# Mutating a nanobody against a DUF5678 domain-containing protein

The target was a DUF5678 domain-containing protein from a Thermoplasmata archaeon: MEDELSLLKKFEEDTSWMAKNYKELQEKYAGKFIAILNKEIVGVNENVEDLIEDLKKKLTDDELSRTIIEYIPPKNLVLIL

The starting nanobody, numbered sequentially along its chain, was: QVQLQESGGGLVQAGDSLRLSCAASGRIPVNIVIGWFRQAPGKEREFVAGIKLFEGKTHYADFVKGRFTISRDNVKNTVYLQMNSLKPEDTAVYYCAAENRGEIGTSPEEYAYWGQGTQVTVSS

Here is the predicted structure of the unmutated complex.
Amino acid sequence: MEDELSLLKKFEEDTSWMAKNYKELQEKYAGKFIAILNKEIVGVNENVEDLIEDLKKKLTDDELSRTIIEYIPPKNLVLIL
Amino acid sequence: QVQLQESGGGLVQAGDSLRLSCAASGRIPVNIVIGWFRQAPGKEREFVAGIKLFEGKTHYADFVKGRFTISRDNVKNTVYLQMNSLKPEDTAVYYCAAENRGEIGTSPEEYAYWGQGTQVTVSS
Repeated sequence: MEDELSLLKKFEEDTSWMAKNYKELQEKYAGKFIAILNKEIVGVNENVEDLIEDLKKKLTDDELSRTIIEYIPPKNLVLIL
Repeated sequence: QVQLQESGGGLVQAGDSLRLSCAASGRIPVNIVIGWFRQAPGKEREFVAGIKLFEGKTHYADFVKGRFTISRDNVKNTVYLQMNSLKPEDTAVYYCAAENRGEIGTSPEEYAYWGQGTQVTVSS
């Protein structure tokens, strides 16, 4: 049975998971580009052009077409309210 | 999947310059192409310029070479169109569009995602 309480708990878990993953991403990858494929990080680089060059060495064209790029902000960015 | 928002349009006089911005958000594929198109009243959308957001490769329509420059900020996922020496003939709604095909297409049907457009009006 999926009542409203069960659905709310699922949404809360998704939100907590996203916040936890973001904190870990900042700890590990601040100021860098990350490449994500199938919900896994498949590359990291400070320079996005170098990241793409690295990805082309190990991914097929089909995998590249499904790969997402994210920039992780530096930790020293001012957190404004 | 990708959302696009244009800005920077307005009313200017012939000879003026204007810079348009296209901010991309959402899931940004590595091979994303951002293109600028324009549509004057009663005409079809026509390609202006395109760029591979992360790789930086560009392509320009012949009619705008030398006057318009496309660039990007791949940290902000934003593409710019610098339009110099504007003419009344440049009056149009300017659209940015996106596609993940790995090459810069010049036909509107090659692009899956579109912004809402920004009006540029050049008076003589």

All structures and binding effects here were computed and would need experimental testing.

1. The first mutant combined F54Y, E55K and N100G. Binder F54 had rested against target V48, I52 and I69, E55 had formed a salt bridge with target K56, and N100 had hydrogen-bonded to the backbone of target S65. Predicted affinity decreased sharply from the starting design, and no reliable pose emerged. Placing a lysine opposite K56 plausibly turned attraction into repulsion, although that mutation was not isolated.

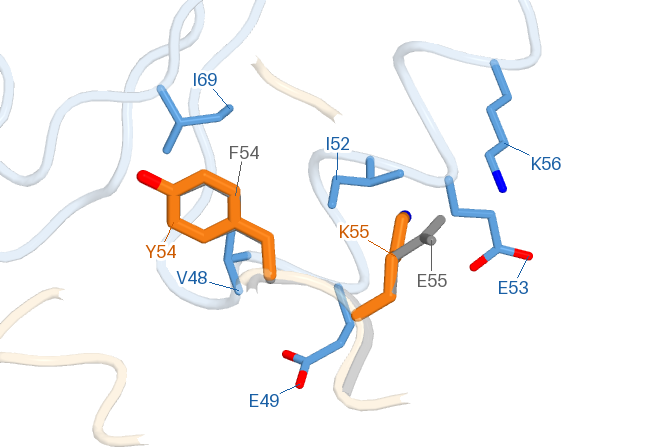
F54Y and E55K are overlaid on the starting pose near target V48, I52, K56 and I69, with old side chains gray, new ones orange and target residues blue. These views use one predicted model apiece and draw its polar contacts as dashes; the description keeps to bonds found in a majority of the models.

2. Next came I28W, F54E and N100L. Binder I28 had made a backbone-to-backbone hydrogen bond with target I69, while F54 and N100 had the contacts just described. Predicted binding was much weaker, with no dependable placement. A likely contributor was the charged glutamate, which would be costly to bury against hydrophobic side chains.

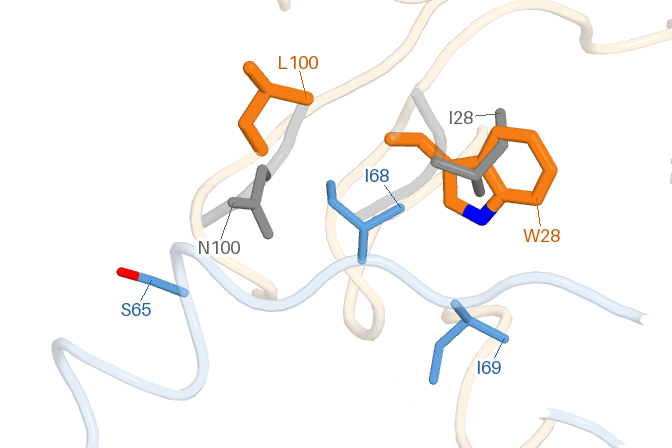
I28W and N100L are shown on the starting pose beside target S65, I68 and I69.

3. This mutant carried N31P, R101K and G105I. Binder N31 had only grazed target L64 and S65, and the other two residues had no consistent target contact. The result was a large predicted loss and an uncertain pose. Adding a rigid proline or removing a flexible glycine may have distorted the binding loops.

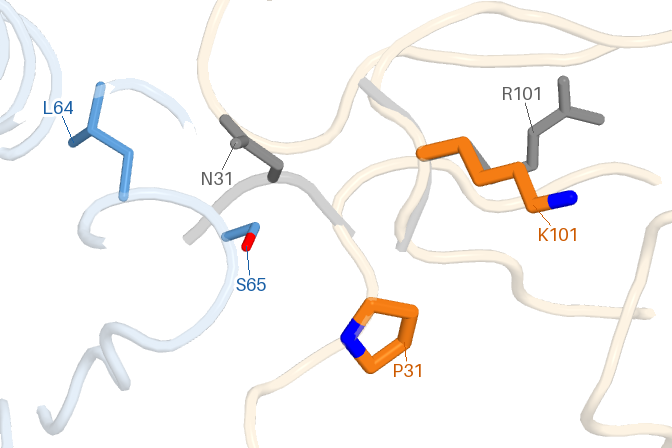
N31P and R101K appear on the starting pose with target L64 and S65.

4. R27I, V30I and G102S were made together. Binder R27 had leaned on target I68, and G102 had no steady contact. Binder V30 had nestled among target I52, L64 and I69, its backbone bonded to that of target T67. Predicted affinity increased, making this mutant the current lead. I27 now also reached target F11 and T15, I30 added packing against T67, and binder P29 met F11, while S102 made no lasting contact. Broader hydrophobic packing probably explained the gain.

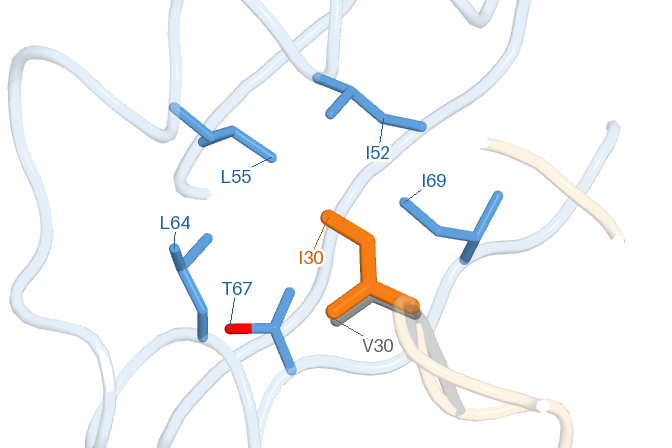
V30I is shown among target I52, L55, L64, T67 and I69, with the old binder overlaid on the new pose.

5. The current lead then received P29D and Y113F. Binder P29 had lain against target F11, and Y113 had brushed target L8. The modelled interaction got much weaker, and the nanobody could not be placed with confidence. Aspartate was the likelier cause, since it would loosen the loop and offer a charge to an aromatic ring.

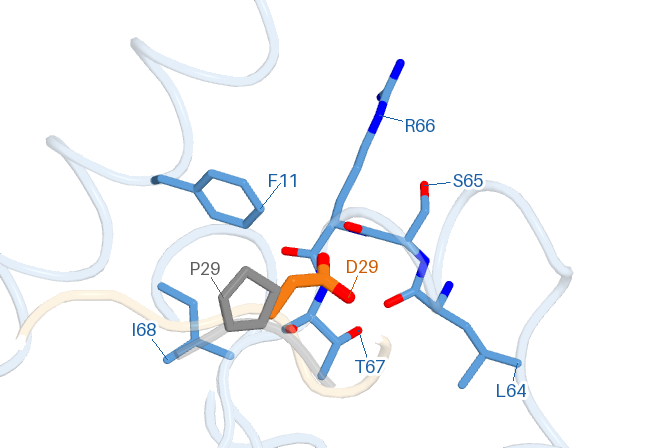
P29D is drawn on the earlier pose near target F11, T67 and I68.

6. I28T was tested alone, at the position whose backbone had paired with target I69. Predicted binding was far weaker, and no trustworthy pose was found. Threonine could in principle make the same backbone bond, so the contacts did not explain the loss.

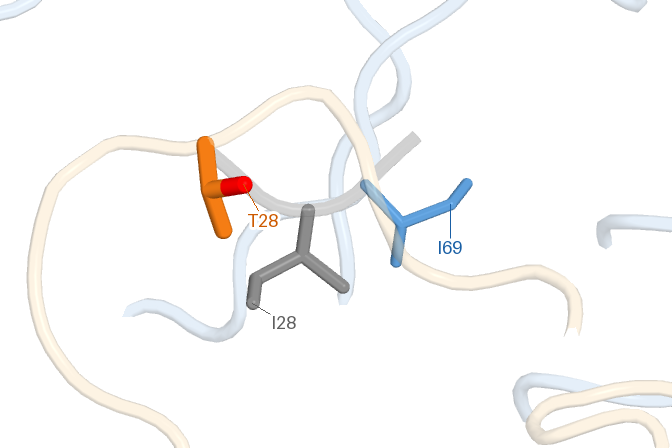
I28T is overlaid on the earlier pose beside target I69.

7. I32L and I104V changed binder residues in CDR1 and CDR3, neither of which had consistently touched the target. A predicted gain followed, and both mutations entered the current lead. The new residues made no steady target contact either. Any benefit was presumably indirect, perhaps through the packing of the nanobody's own loops.

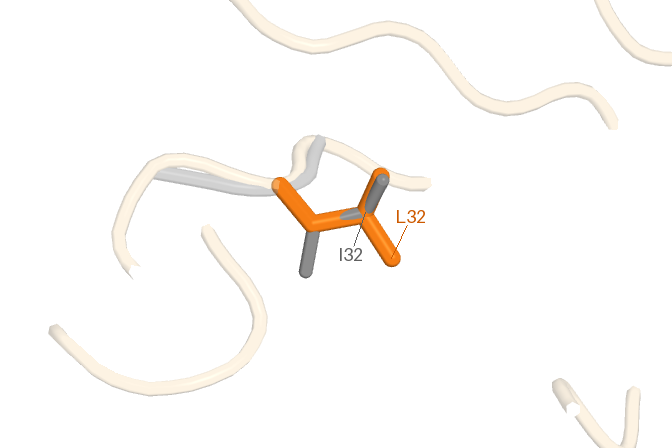
I32L is shown with no target residue near enough to draw.

8. The next mutant joined I30S, N31F and F54L. Binder I30 had packed against target I52, L64, T67 and I69, N31 had skimmed target L64 and S65, and F54 had covered target V48, I52 and I69. Predicted affinity decreased greatly, leaving the pose unresolved. A small, polar serine and the removal of the ring at 54 probably left this hydrophobic patch poorly covered.

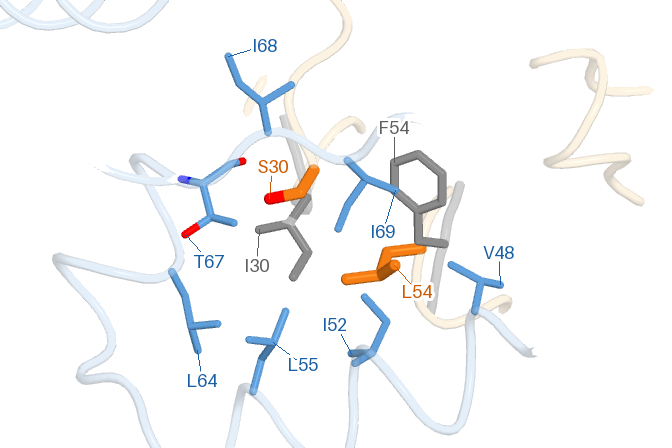
I30S and F54L are set on the earlier pose against target V48, I52, L64 and I69.

9. I28T was tried again, now alongside L32 and V104. As before, binder I28 had been bonded to target I69 through its backbone. This time the modelled interaction got stronger, and the mutant became the current lead. T28 kept that bond and added one from its hydroxyl to the I69 backbone, while binder N100 lost its bond to target S65. The hydroxyl may have secured CDR1 along the target's strand. Given mutant 6, the benefit apparently depended on I32L, I104V or both, for reasons the contacts did not reveal.

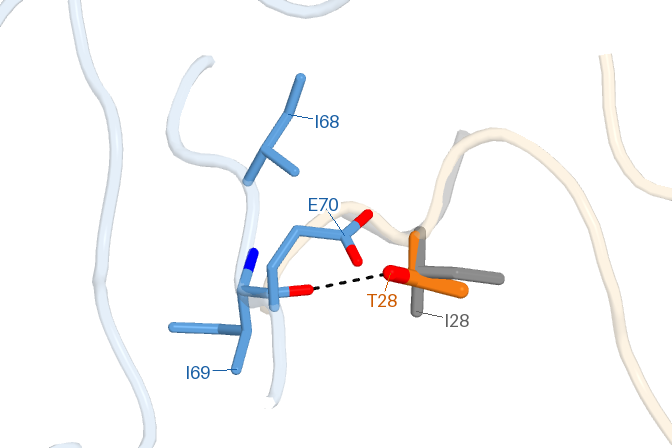
I28T appears alongside target I68, I69 and E70.

10. P29I and I30M altered neighboring residues. Binder P29 had touched target F11, and I30 had sat among target I52, L64 and I69. There was a large predicted loss. Both replacements kept the old contacts, with I29 also reaching target T67 and M30 reaching target K56, but binder Q1 lost its packing and hydrogen bond with target L8. Touching more residues locally was evidently not enough, perhaps because proline and branched isoleucine had held the loop in shape.

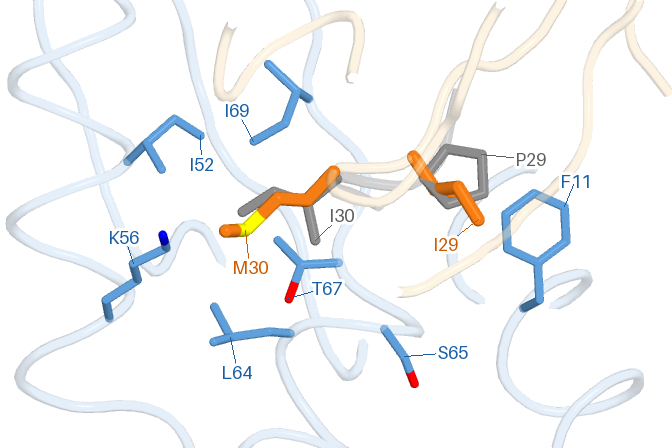
P29I and I30M are shown with target F11, I52, K56, L64, T67 and I69.

11. I27R and I30V restored two starting residues. In the current lead, I27 had contacted target F11 and I68, and I30 had contacted target I52, L64 and I69. Predicted binding became much weaker. R27 touched only I68, whereas V30 kept all of isoleucine's partners. Binder N100 regained its bond to target S65, but binder Q1 came away from target L8. Poorer packing around position 27 seemed the likelier cause, though the smaller valine could have contributed.

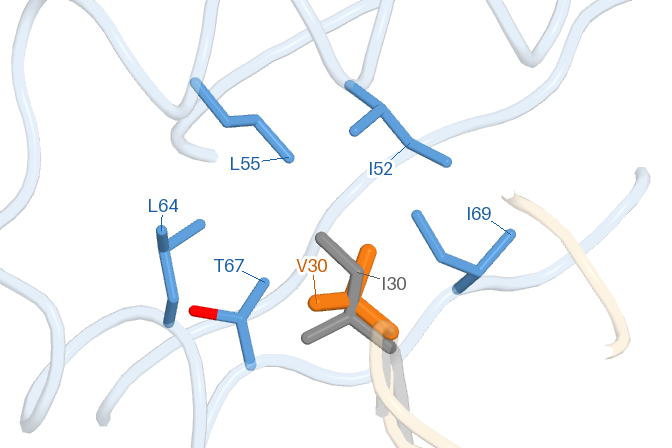
I30V is pictured among target I52, L55, L64, T67 and I69.

12. G26P was paired with P29E. Binder G26 had made only glancing contact with target E70, while P29 had rested on target F11. The modelled interaction weakened markedly, with no convincing pose. Proline may have restricted the backbone at 26, and glutamate, like aspartate earlier, probably suited F11 poorly.

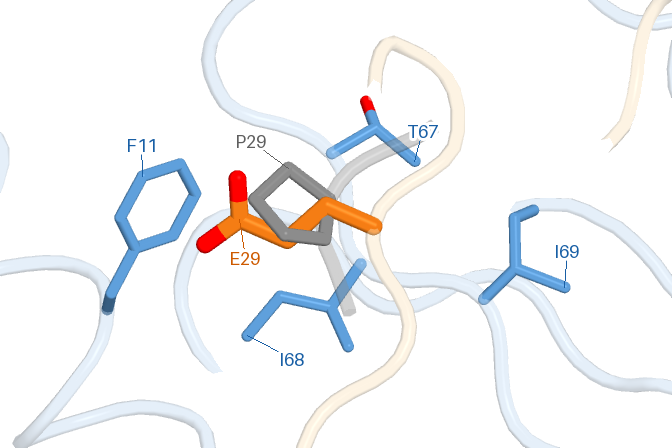
P29E is placed on the earlier pose near target F11, T67, I68 and I69.

13. I27R was then made by itself, replacing the isoleucine that had spanned target F11 and I68. Predicted affinity decreased steeply. R27 kept only F11, and binder Q1 lost its hydrogen bond to target L8, although binder N100 recovered its bond to target S65. This isolated the value of isoleucine at 27. Its compact, nonpolar side chain apparently bridged F11 and I68, which arginine never did in any modelled pose.

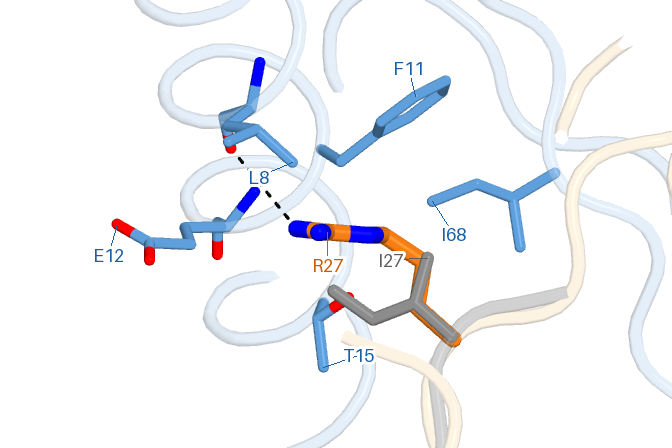
I27R is shown near target L8, F11, E12, T15 and I68.

14. Another mutant combined T28I, N31F and F54M. Binder T28 had hydrogen-bonded to target I69, N31 had scarcely reached target L64 and S65, and F54 had lain on target V48 and I69. The predicted loss was large. F31 packed against L64 and S65, and M54 added target I52, but the hydroxyl bond at 28 disappeared, as did the bond from binder Q1 to target L8. The new packing seemingly could not offset the loss of those bonds or of the ring at 54.

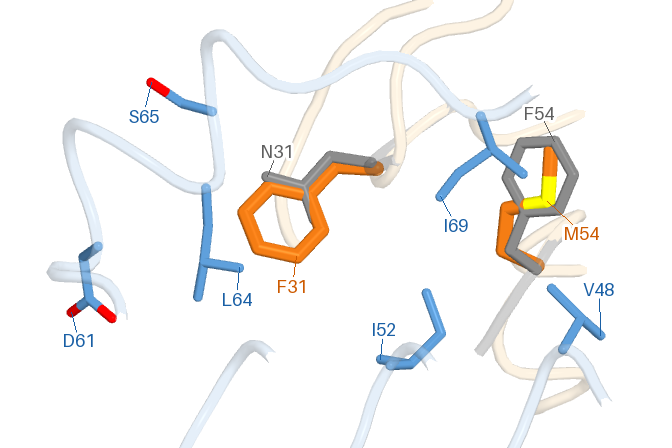
N31F and F54M appear with target V48, I52, L64, S65 and I69.

15. P29V, I30Y and F54L came next. Binder P29 had faced target F11, while I30 and F54 had together covered target V48, I52, L64 and I69. Predicted binding was far weaker, and the binding geometry was uncertain. Tyrosine may have been too bulky for the site at 30, though either accompanying mutation could also have hurt.

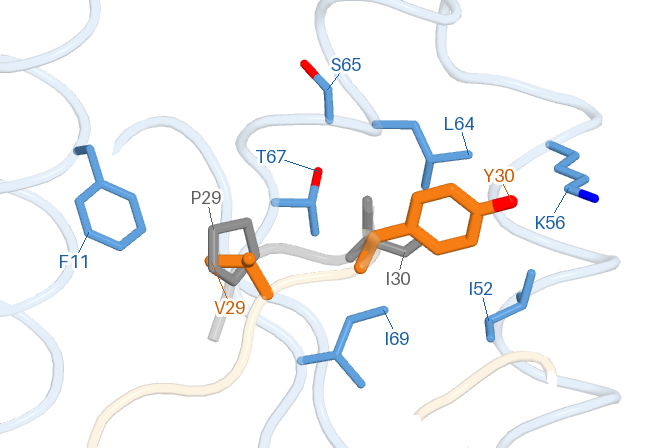
P29V and I30Y are overlaid on the earlier pose near target F11, I52, L64 and I69.

16. F54Y and E55D were both in CDR2, where F54 had contacted target V48 and I69 and E55 had paired with target K56. The modelled interaction got weaker. Y54 kept the packing and added target I52, but D55 hardly reached K56, and binder Q1 lost its bond to target L8. Aspartate was probably too short to hold the salt bridge despite having the same charge, although a cost from tyrosine's hydroxyl could not be excluded.

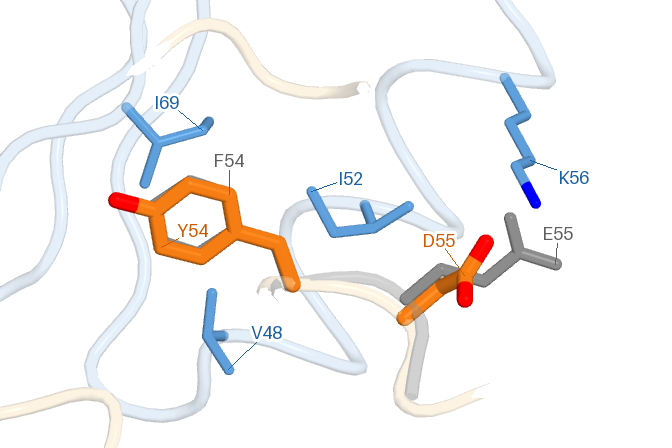
F54Y and E55D are drawn beside target V48, I52, K56 and I69.

17. I27N, T28F and E55F were introduced together. Binder I27 had packed against target F11 and I68, T28 had bonded to target I69, and E55 had formed the salt bridge with target K56. Predicted affinity decreased substantially. N27 touched target F11 and T15 but not I68, F28 retained only the backbone bond, and F55 traded the salt bridge for packing on target I52. Each mutation removed a chemically well-matched contact, so all may have contributed.

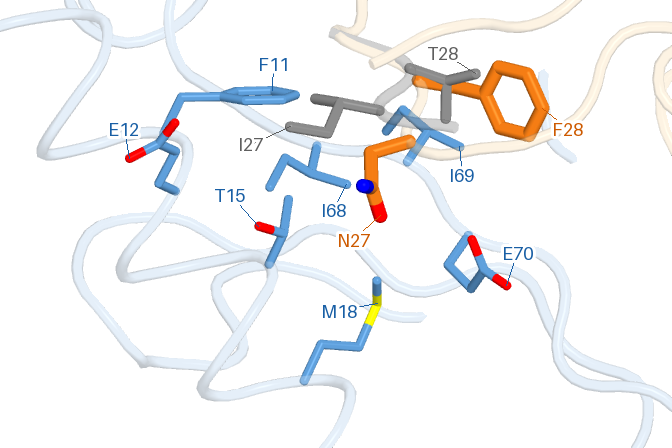
I27N and T28F are shown with target F11, T15, I68 and I69.

The best design overall was mutant 9, which carried R27I, I28T, V30I, I32L, G102S and I104V. Its interface was modelled with confidence, and its predicted binding was much stronger than that of the starting nanobody.

Its sequence was: QVQLQESGGGLVQAGDSLRLSCAASGITPINLVIGWFRQAPGKEREFVAGIKLFEGKTHYADFVKGRFTISRDNVKNTVYLQMNSLKPEDTAVYYCAAENRSEVGTSPEEYAYWGQGTQVTVSS

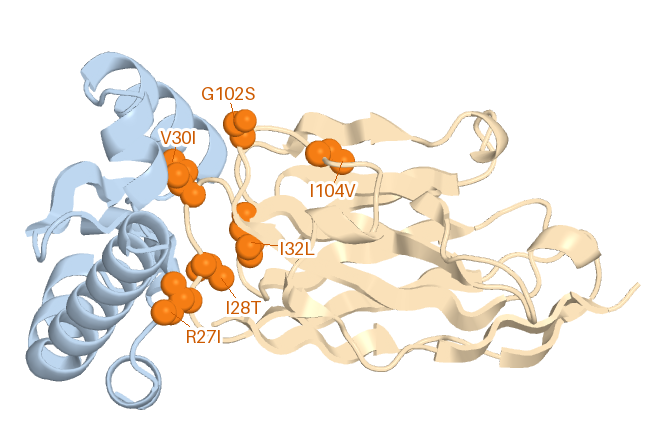
The final complex shows the target in pale blue, the binder in pale orange and the side chains that differ from the start as orange spheres.

The predictions favored a CDR1 that paired its backbone with target T67 and I69 and laid compact, nonpolar side chains on the surrounding surface. That meant isoleucine at 27 against target F11 and I68, proline at 29 against F11, and isoleucine at 30 among target I52, L64 and I69. Of these, only position 27 was tested alone. Threonine at 28 added a hydrogen bond, but was favored only once binder L32 and V104 were present.

In CDR2, the predictions favored keeping phenylalanine at 54 over target V48 and I69, and glutamate at 55 to reach target K56. The framework completed the modelled interface, with Q1 on target L8, R72 salt-bridged to target E49, N74 on target F33 and V48, and V75 on target Y71.

The clearest thing to avoid was arginine at 27. Predicted losses also accompanied replacing P29, placing serine, methionine or tyrosine at 30, changing F54, and shortening E55 or altering its charge, although these mutations always came in combinations. Extra contacts alone did not ensure a predicted gain when existing hydrogen bonds or salt bridges were lost.